The target is a peptidase M15A C-terminal domain-containing protein from unclassified Gemmatimonadota, possibly just one domain of it.

Target sequence: MMTVAQFAEAVHQYERHFGASETSGFRTPVHNRFEGGQPDSAHLFGLARDLVYDGAVPPLNDVQSFAAPLGLMVIRETDKPHDHIQPTGWKVWVAEHADLIPRVT

Starting antibody Fv, numbered sequentially along each chain: VH: EVQLVESGGGLVQPGGSLRLSCAASGFTFSEYSMSWVRQAPGKGLEWVASIYIRSGGKDYADSVKGRFTISADTSKNTAYLQMNSLRAEDTAVYYCARSKIFNPKFDLWGQGTLVTVSS VL: DIQMTQSPSSLSASVGDRVTITCRASQDIEGVLAWYQQKPGKAPKLLIYSASVLQSGVPSRFSGSGSGTDFTLTISSLQPEDFATYYCQQYDDSPRTFGQGTKVEIK

Predicted complex (target, then binder):
Amino acid sequence: MMTVAQFAEAVHQYERHFGASETSGFRTPVHNRFEGGQPDSAHLFGLARDLVYDGAVPPLNDVQSFAAPLGLMVIRETDKPHDHIQPTGWKVWVAEHADLIPRVT
Amino acid sequence: EVQLVESGGGLVQPGGSLRLSCAASGFTFSEYSMSWVRQAPGKGLEWVASIYIRSGGKDYADSVKGRFTISADTSKNTAYLQMNSLRAEDTAVYYCARSKIFNPKFDLWGQGTLVTVSS
Amino acid sequence: DIQMTQSPSSLSASVGDRVTITCRASQDIEGVLAWYQQKPGKAPKLLIYSASVLQSGVPSRFSGSGSGTDFTLTISSLQPEDFATYYCQQYDDSPRTFGQGTKVEIK
Repeated sequence: MMTVAQFAEAVHQYERHFGASETSGFRTPVHNRFEGGQPDSAHLFGLARDLVYDGAVPPLNDVQSFAAPLGLMVIRETDKPHDHIQPTGWKVWVAEHADLIPRVT
Repeated sequence: EVQLVESGGGLVQPGGSLRLSCAASGFTFSEYSMSWVRQAPGKGLEWVASIYIRSGGKDYADSVKGRFTISADTSKNTAYLQMNSLRAEDTAVYYCARSKIFNPKFDLWGQGTLVTVSS
Repeated sequence: DIQMTQSPSSLSASVGDRVTITCRASQDIEGVLAWYQQKPGKAPKLLIYSASVLQSGVPSRFSGSGSGTDFTLTISSLQPEDFATYYCQQYDDSPRTFGQGTKVEIK
């Protein structure tokens, strides 16, 4: 079992520190395709959060420096209204569990 | 003391087999991923295989798929690499390395064991 | 597979010099990059992870920067124990891949 509770606790620490609120977490396969997400997206496993900040958006270096020791990766895309958070090295984890993970299309 | 110790390297003929061991101590083995990384003489580093100890999830480099098998014995805190159908290009120092499940950089390495595949 | 290209392949420097090594990924790896130091006959040692986070016990003269595809390792004042080969590594996607290495030698 992936440690969903450990991920949630790490994200909660991040949210408290920066003053952030979640806009997305777990996605169904249909919802994920509607949002344009990849079939192996961390959202499908409850291991992703999309966040917005309650105040000013913190500098990317600040959020990445805080998140990295927690094992979290923060992705900020120019045209997206939120930051995306998932475990660092998620794709490595997926590759190492490919035979153990049912894929839903 | 936190450490990894490889053993089992040696000289073997092409087509032969060898089993490497990586004995872990000083940390909770089941909380980590274990990997084998090799370095041919005078060359860089190449990831070979990984196993997540708790889940049993495994992956292999394309160059070794079907020939190498990674495994672990949690009662002995030991990971293994079974190497079959060895080729000259498999000649390298083989390191075992530890990664966390999140953020899987290699944060602890053994001293390595030399495998020489030669006629 | 993500190719990692280091520059330069080797350099000569004196004790006290500022040394900069670069690493380029063939695709965006965000900041999921580590730097390792390896001395002859020894295993690699982790210096920096997540592009810029210093591993515990590593001297503060080492620093890392970059995101996306371009990354830099800097040694602010080279010490005698820093003469070694340095490798970058991406761990964003499988297979986790290393740069070809940069050898730092005494001038």

Every structure and binding effect described here comes from computation, not experiment.

The first variant combines heavy S55D, light S50T and light Y91H. Heavy S55 hydrogen-bonds to target H97, light S50 grazes target A68, and light Y91 brushes target T88, G89 and V92. The modelled interface deteriorates sharply. With no reliable placement for the antibody, the damage cannot be traced to one change.

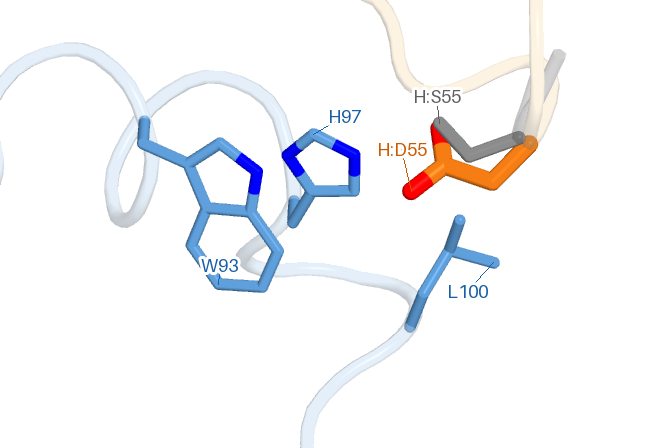
Heavy S55D, overlaid on the earlier pose near target W93, H97 and L100, with the old side chain gray, the new one orange and target residues blue. Throughout, dashed lines are the polar contacts of just the one model drawn; the text counts only contacts that most of the models share.

The starting design, still the current lead, next takes heavy Y52I and light V53W. Heavy Y52 lies against target W93, E96 and H97 and hydrogen-bonds to E96, while light V53 just reaches target A68. Here the modelled interface deteriorates. The tryptophan covers target S65, A68 and P69, but the isoleucine loses W93 and the hydrogen bond. A branched side chain may replace a flat ring poorly against this helix.

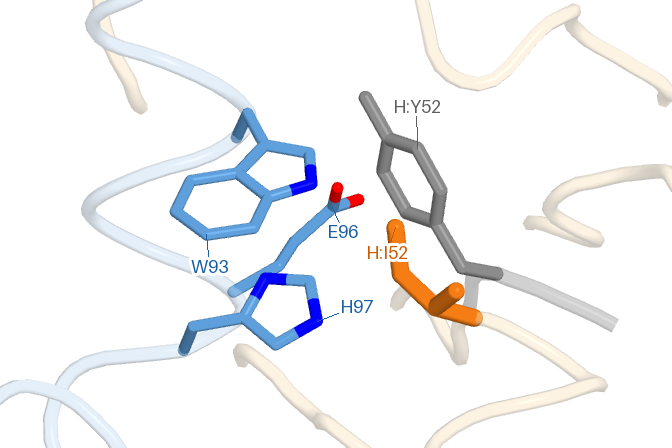
Heavy Y52I beside target W93, E96 and H97.

Heavy S50R and heavy F102Y replace a serine touching target E96 and a CDR-H3 ring resting on target M2 and P87. A large deterioration of the modelled interface follows, leaving no trustworthy pose. Arginine could in principle pair with E96, but may be too long for the space; the added hydroxyl could also be responsible.

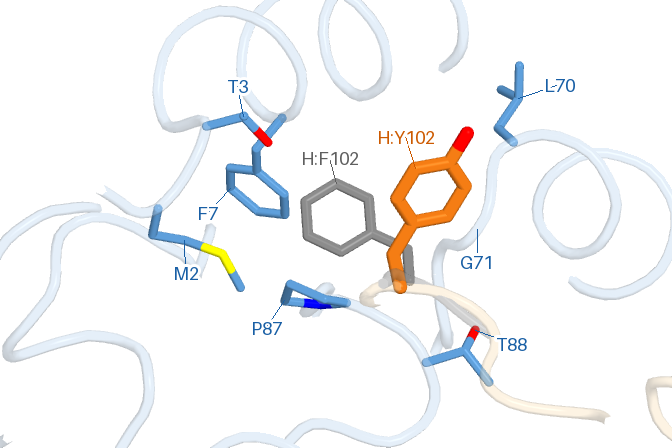
Heavy F102Y, overlaid on the earlier pose near target M2, P87 and T88.

Heavy G57W comes with light Y49E and D92M. Heavy G57 skims target E96, H97 and L100, framework residue light Y49 skims target A68 and P69, and light D92 forms a salt bridge with target K91. The modelled interface deteriorates badly, and the binding mode becomes uncertain. Bulk at the glycine, charge in place of the ring and removal of the salt bridge are all possible causes.

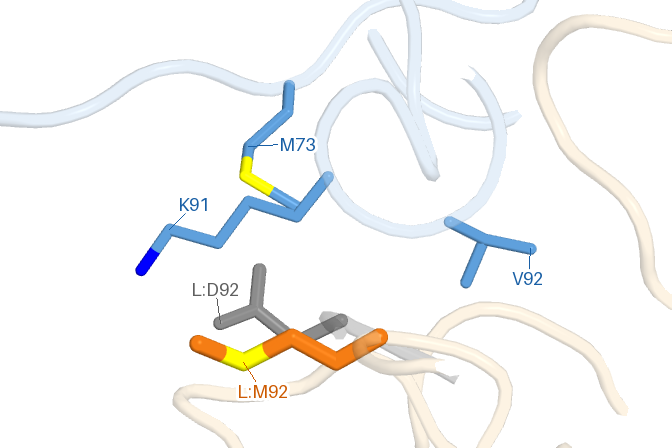
Light D92M with target M73, K91 and V92.

Heavy Y52K and G57Y both alter CDR-H2, where the tyrosine meets target W93, E96 and H97 and the glycine lies beside the latter two. The modelled interface deteriorates severely, with no dependable pose. A ring added at heavy 57 apparently cannot make up for one removed at 52, and may itself crowd the target.

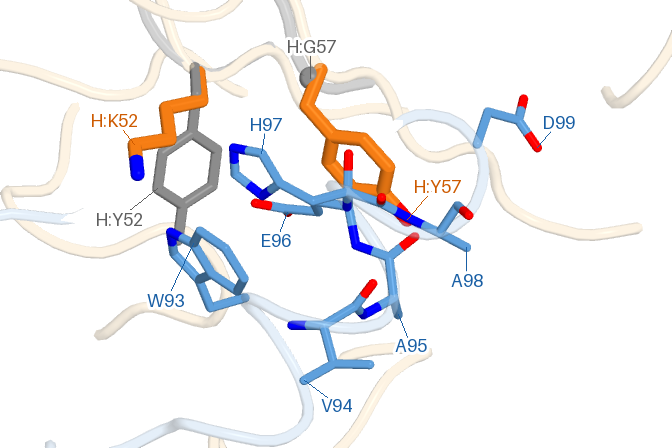
Heavy Y52K and G57Y, overlaid on the earlier pose along target W93 to D99.

The next variant carries heavy G56L, heavy G57D and light Y49A. Both glycines lightly contact target L100, and the tyrosine sits at the edge of target A68 and P69. Again the modelled interface deteriorates steeply and the antibody finds no convincing position. Glycine allows tight turns that other residues strain to adopt, which could explain the trouble at heavy 57, although that position is never changed alone.

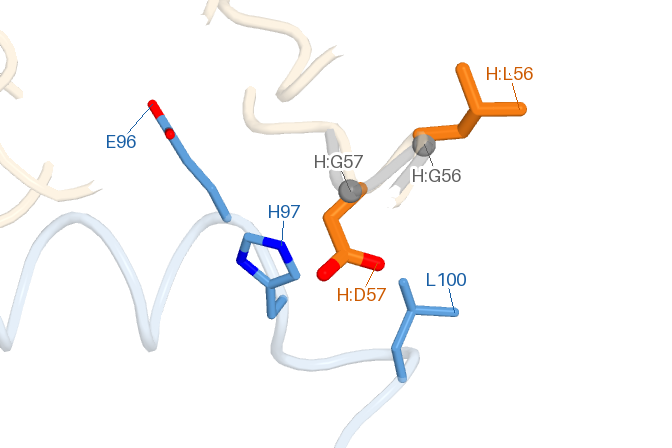
Heavy G56L and G57D, overlaid on the earlier pose near target E96, H97 and L100.

Light E30Y replaces a glutamate lying against target M73, and light S52R replaces a serine with no persistent contact. The modelled interface improves, and this variant becomes the current lead. The tyrosine spans target M73 and I75, and the arginine hydrogen-bonds to target S65, though the salt bridge from light R96 to target E96 disappears. A ring plausibly suits that hydrophobic strand better than a carboxylate, while arginine's length reaches a helix that serine misses.

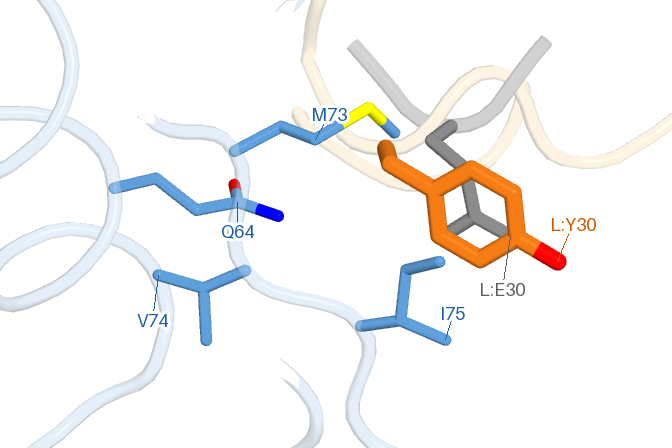
Light E30Y beside target Q64, M73, V74 and I75.

On that background come heavy D59N, I101V and F102W. Heavy D59 touches target A95 and E96, heavy I101 meets target M1 and W93, and heavy F102 nestles among target M2, P87, W90 and W93. With these changes the modelled interface improves, and all are carried forward. The tryptophan adds target M1 and G89 and hydrogen-bonds to the M2 backbone, which phenylalanine's side chain cannot do. The asparagine keeps its contacts and probably eases repulsion from E96, while the valine retains only M1. Light R96 regains its salt bridge, and light R52 lets go of target S65.

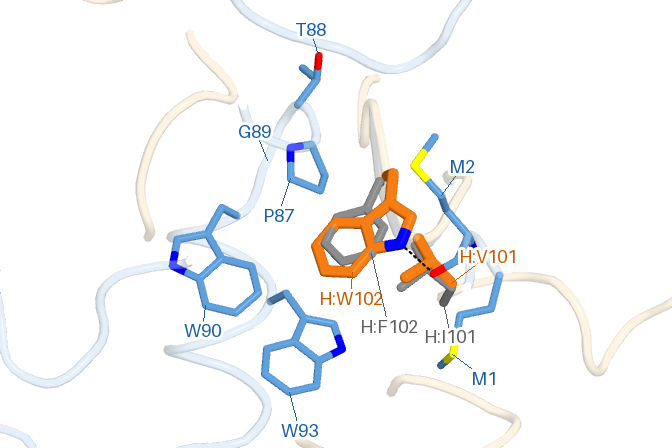
Heavy F102W and I101V among target M1, M2, P87, W90 and W93.

Heavy Y52F is tried with light S50G and D92Y. The heavy tyrosine now contacts target M1, W93 and H97, the serine grazes target A68, and the aspartate pairs with target K91. The modelled interface improves, making this the current lead. Light Y92 trades the salt bridge for packing against target M73 and K91, heavy F52 keeps only H97, and the glycine still grazes A68. Heavy N103 also gains target G71, and light V53 gains target P69. Better coverage of M73 may contribute, but the changes cannot be separated.

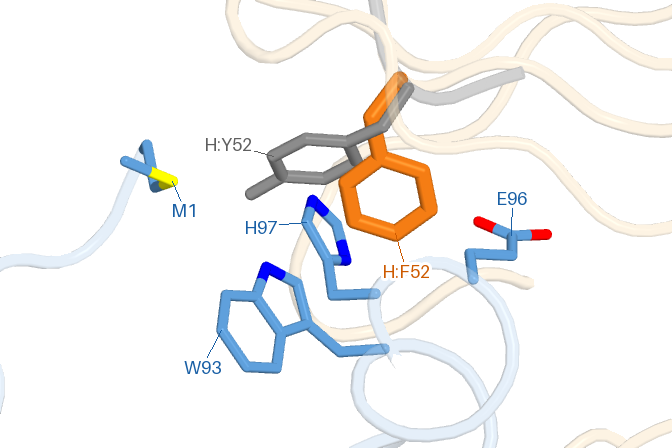
Heavy Y52F with target M1, W93, E96 and H97.

Light R52F, Y91L and Y92D follow. In the current lead, light R52 hydrogen-bonds to target N61, Q64 and S65, light Y91 rests on target T88, and light Y92 covers target M73 and K91. The result is a deterioration of the modelled interface. Phenylalanine touches N61 and S65 without bonding, leucine leaves T88, and aspartate restores the K91 salt bridge but gives up M73. Heavy W102 also loses its bond to target M2. The recovered charge pair seems too little to offset these losses.

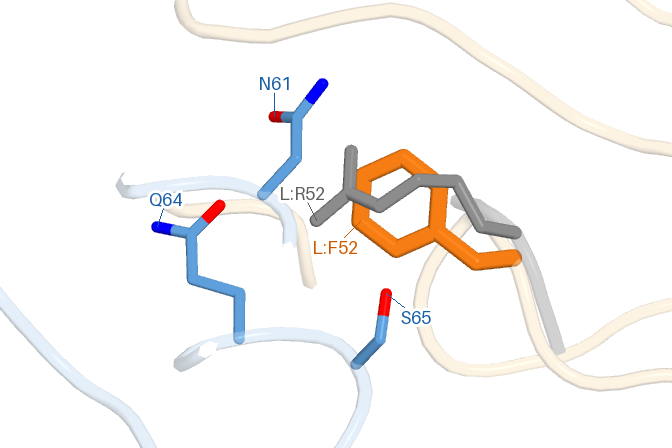
Light R52F facing target N61, Q64 and S65.

Heavy S50P, heavy S55P and light D93Y replace, respectively, a faint contact with target E96, a hydrogen bond to target H97 and a contact with target K91. The modelled interface holds about level, so the current lead stays. Heavy P50 sits closer to E96, heavy P55 loses the bond and grazes target L100, and light Y93 still meets K91. Either the H97 bond is dispensable or new packing compensates for it.

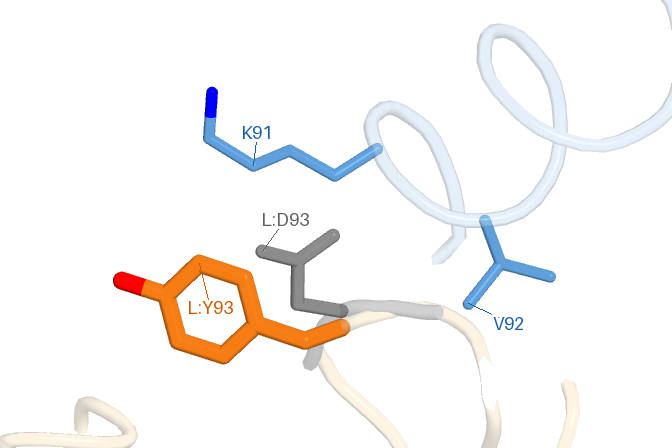
Light D93Y next to target K91 and V92.

Heavy F52Y and W102F, both reversions, accompany light Y30D. Heavy F52 touches target H97, heavy W102 spreads from target M2 to W93, and light Y30 covers target M73 and I75. This time the modelled interface deteriorates. Heavy Y52 regains target M1, but heavy F102 loses target G89 and the bond to the M2 backbone. Light D30 keeps the tyrosine's partners, yet puts charge against hydrophobic side chains. The lost bond or the added charge could account for the decline.

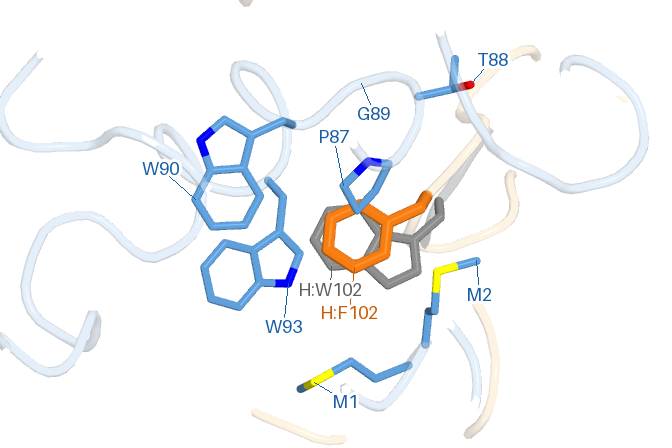
Heavy W102F among target M2, P87, G89, W90 and W93.

Heavy S33Y and K105Q alter a serine just within reach of target E96 and a lysine with no lasting contact. Little changes in the modelled interface, and neither is kept. The tyrosine settles against target V92 and E96, while the glutamine stays clear. The gain may be cancelled elsewhere, since light R96 loses its salt bridge and heavy N103 its backbone bond to target T88.

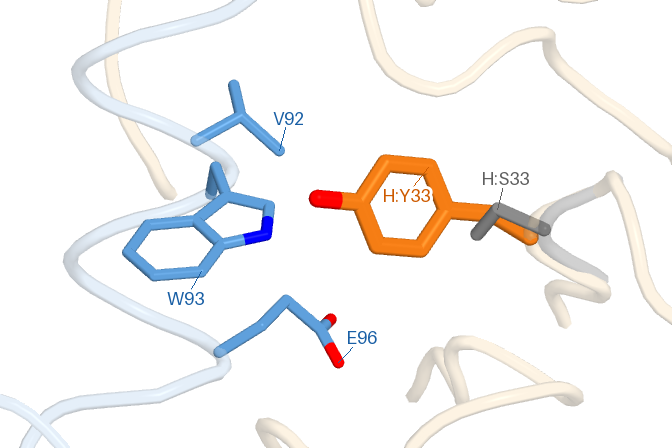
Heavy S33Y beside target V92, W93 and E96.

Light Y30W, Y92F and D93S revisit the residues on target M73 and I75, on M73 and K91, and on K91, respectively. The modelled interface is essentially unchanged, and the current lead stands. Earlier contacts persist, and the tryptophan extends to target R76 and E77 without evident benefit. Neither the hydroxyl at light 92 nor the charge at light 93 appears necessary.

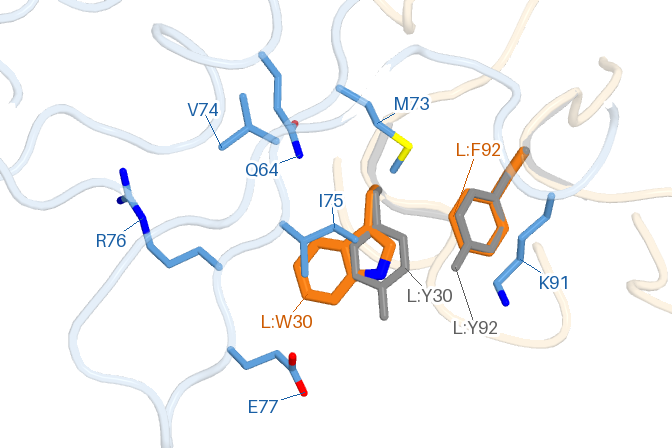
Light Y30W and Y92F with target M73, I75, R76, E77 and K91.

Heavy W102S joins light G31A and Y92G. The tryptophan bonds to the target M2 backbone and contacts target P87, G89, W90 and W93, light G31 brushes target Q64, and light Y92 lies across target M73 and K91. The modelled interface comes out about even, so the variant is set aside. Serine preserves the M2 bond and makes backbone bonds with target T88 and G89. The alanine presses against Q64, while light G92 makes only glancing contacts. New hydrogen bonds may compensate for the missing rings, so bulk is not indispensable at either position.

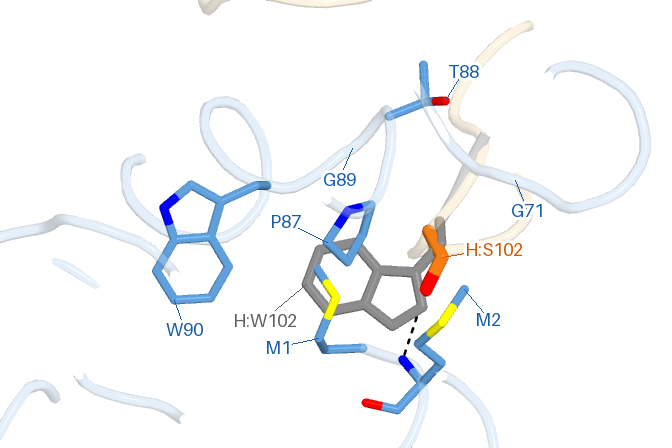
Heavy W102S near target M2, T88 and G89.

Heavy S50A is paired with light Y49K. The serine only skims target E96, whereas the tyrosine now sits firmly against target A68 and P69. The modelled interface deteriorates greatly. The alanine keeps its faint contact, but the lysine has no stable partner, and heavy N103 loses its backbone bond to target T88. Losing the ring is the likelier cause, consistent with the earlier variants carrying glutamate or alanine there.

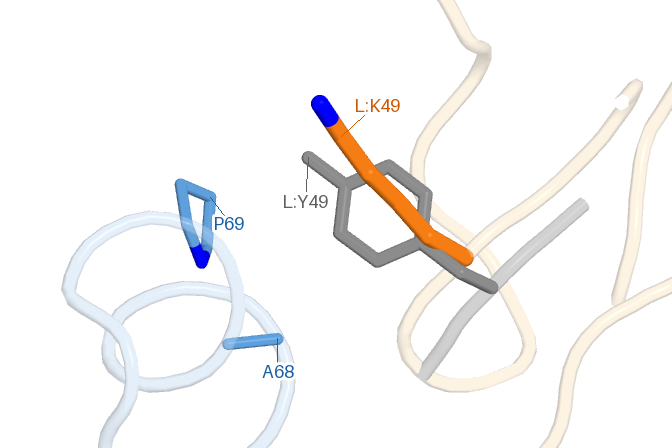
Light Y49K beside target A68 and P69.

The best design overall carries heavy Y52F, D59N, I101V and F102W with light E30Y, S50G, S52R and D92Y. Its modelled interface is confidently placed and greatly improved over the start.

Final sequence: VH: EVQLVESGGGLVQPGGSLRLSCAASGFTFSEYSMSWVRQAPGKGLEWVASIFIRSGGKNYADSVKGRFTISADTSKNTAYLQMNSLRAEDTAVYYCARSKVWNPKFDLWGQGTLVTVSS VL: DIQMTQSPSSLSASVGDRVTITCRASQDIYGVLAWYQQKPGKAPKLLIYGARVLQSGVPSRFSGSGSGTDFTLTISSLQPEDFATYYCQQYYDSPRTFGQGTKVEIK

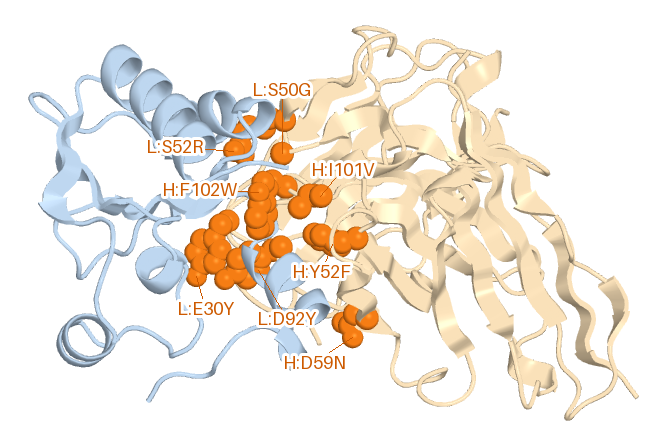
The final complex, with the target pale blue, the binder pale orange and side chains differing from the start shown as orange spheres.

For this target, the predictions favor a CDR-H3 that lies against target M2 and the P87 to W93 segment. Heavy 102 does best with a side chain that hydrogen-bonds to the M2 backbone, either tryptophan or, in one combination, serine. Beside it, heavy N103 and P104 hold target T88, G89 and V92.

On the light chain, they favor aromatics at 30 against target M73 and I75, at 49 against target A68 and P69, and at 91 against target T88. Light 52 suits a long hydrogen-bond donor such as arginine, reaching target N61, Q64 and S65. Light 92 accepts a ring across target M73 and K91 and needs no salt bridge, and light 93 is permissive. Along the target helix bearing E96 and H97, the preferred arrangement is a ring at heavy 52, a neutral asparagine at heavy 59 and light R96 paired with E96.

The changes to avoid are replacing heavy G57 or light Y49, removing the ring at heavy 52, placing an acid at light 30 and, more tentatively, putting arginine at heavy 50. Since every variant combines several changes, each of these preferences remains an inference.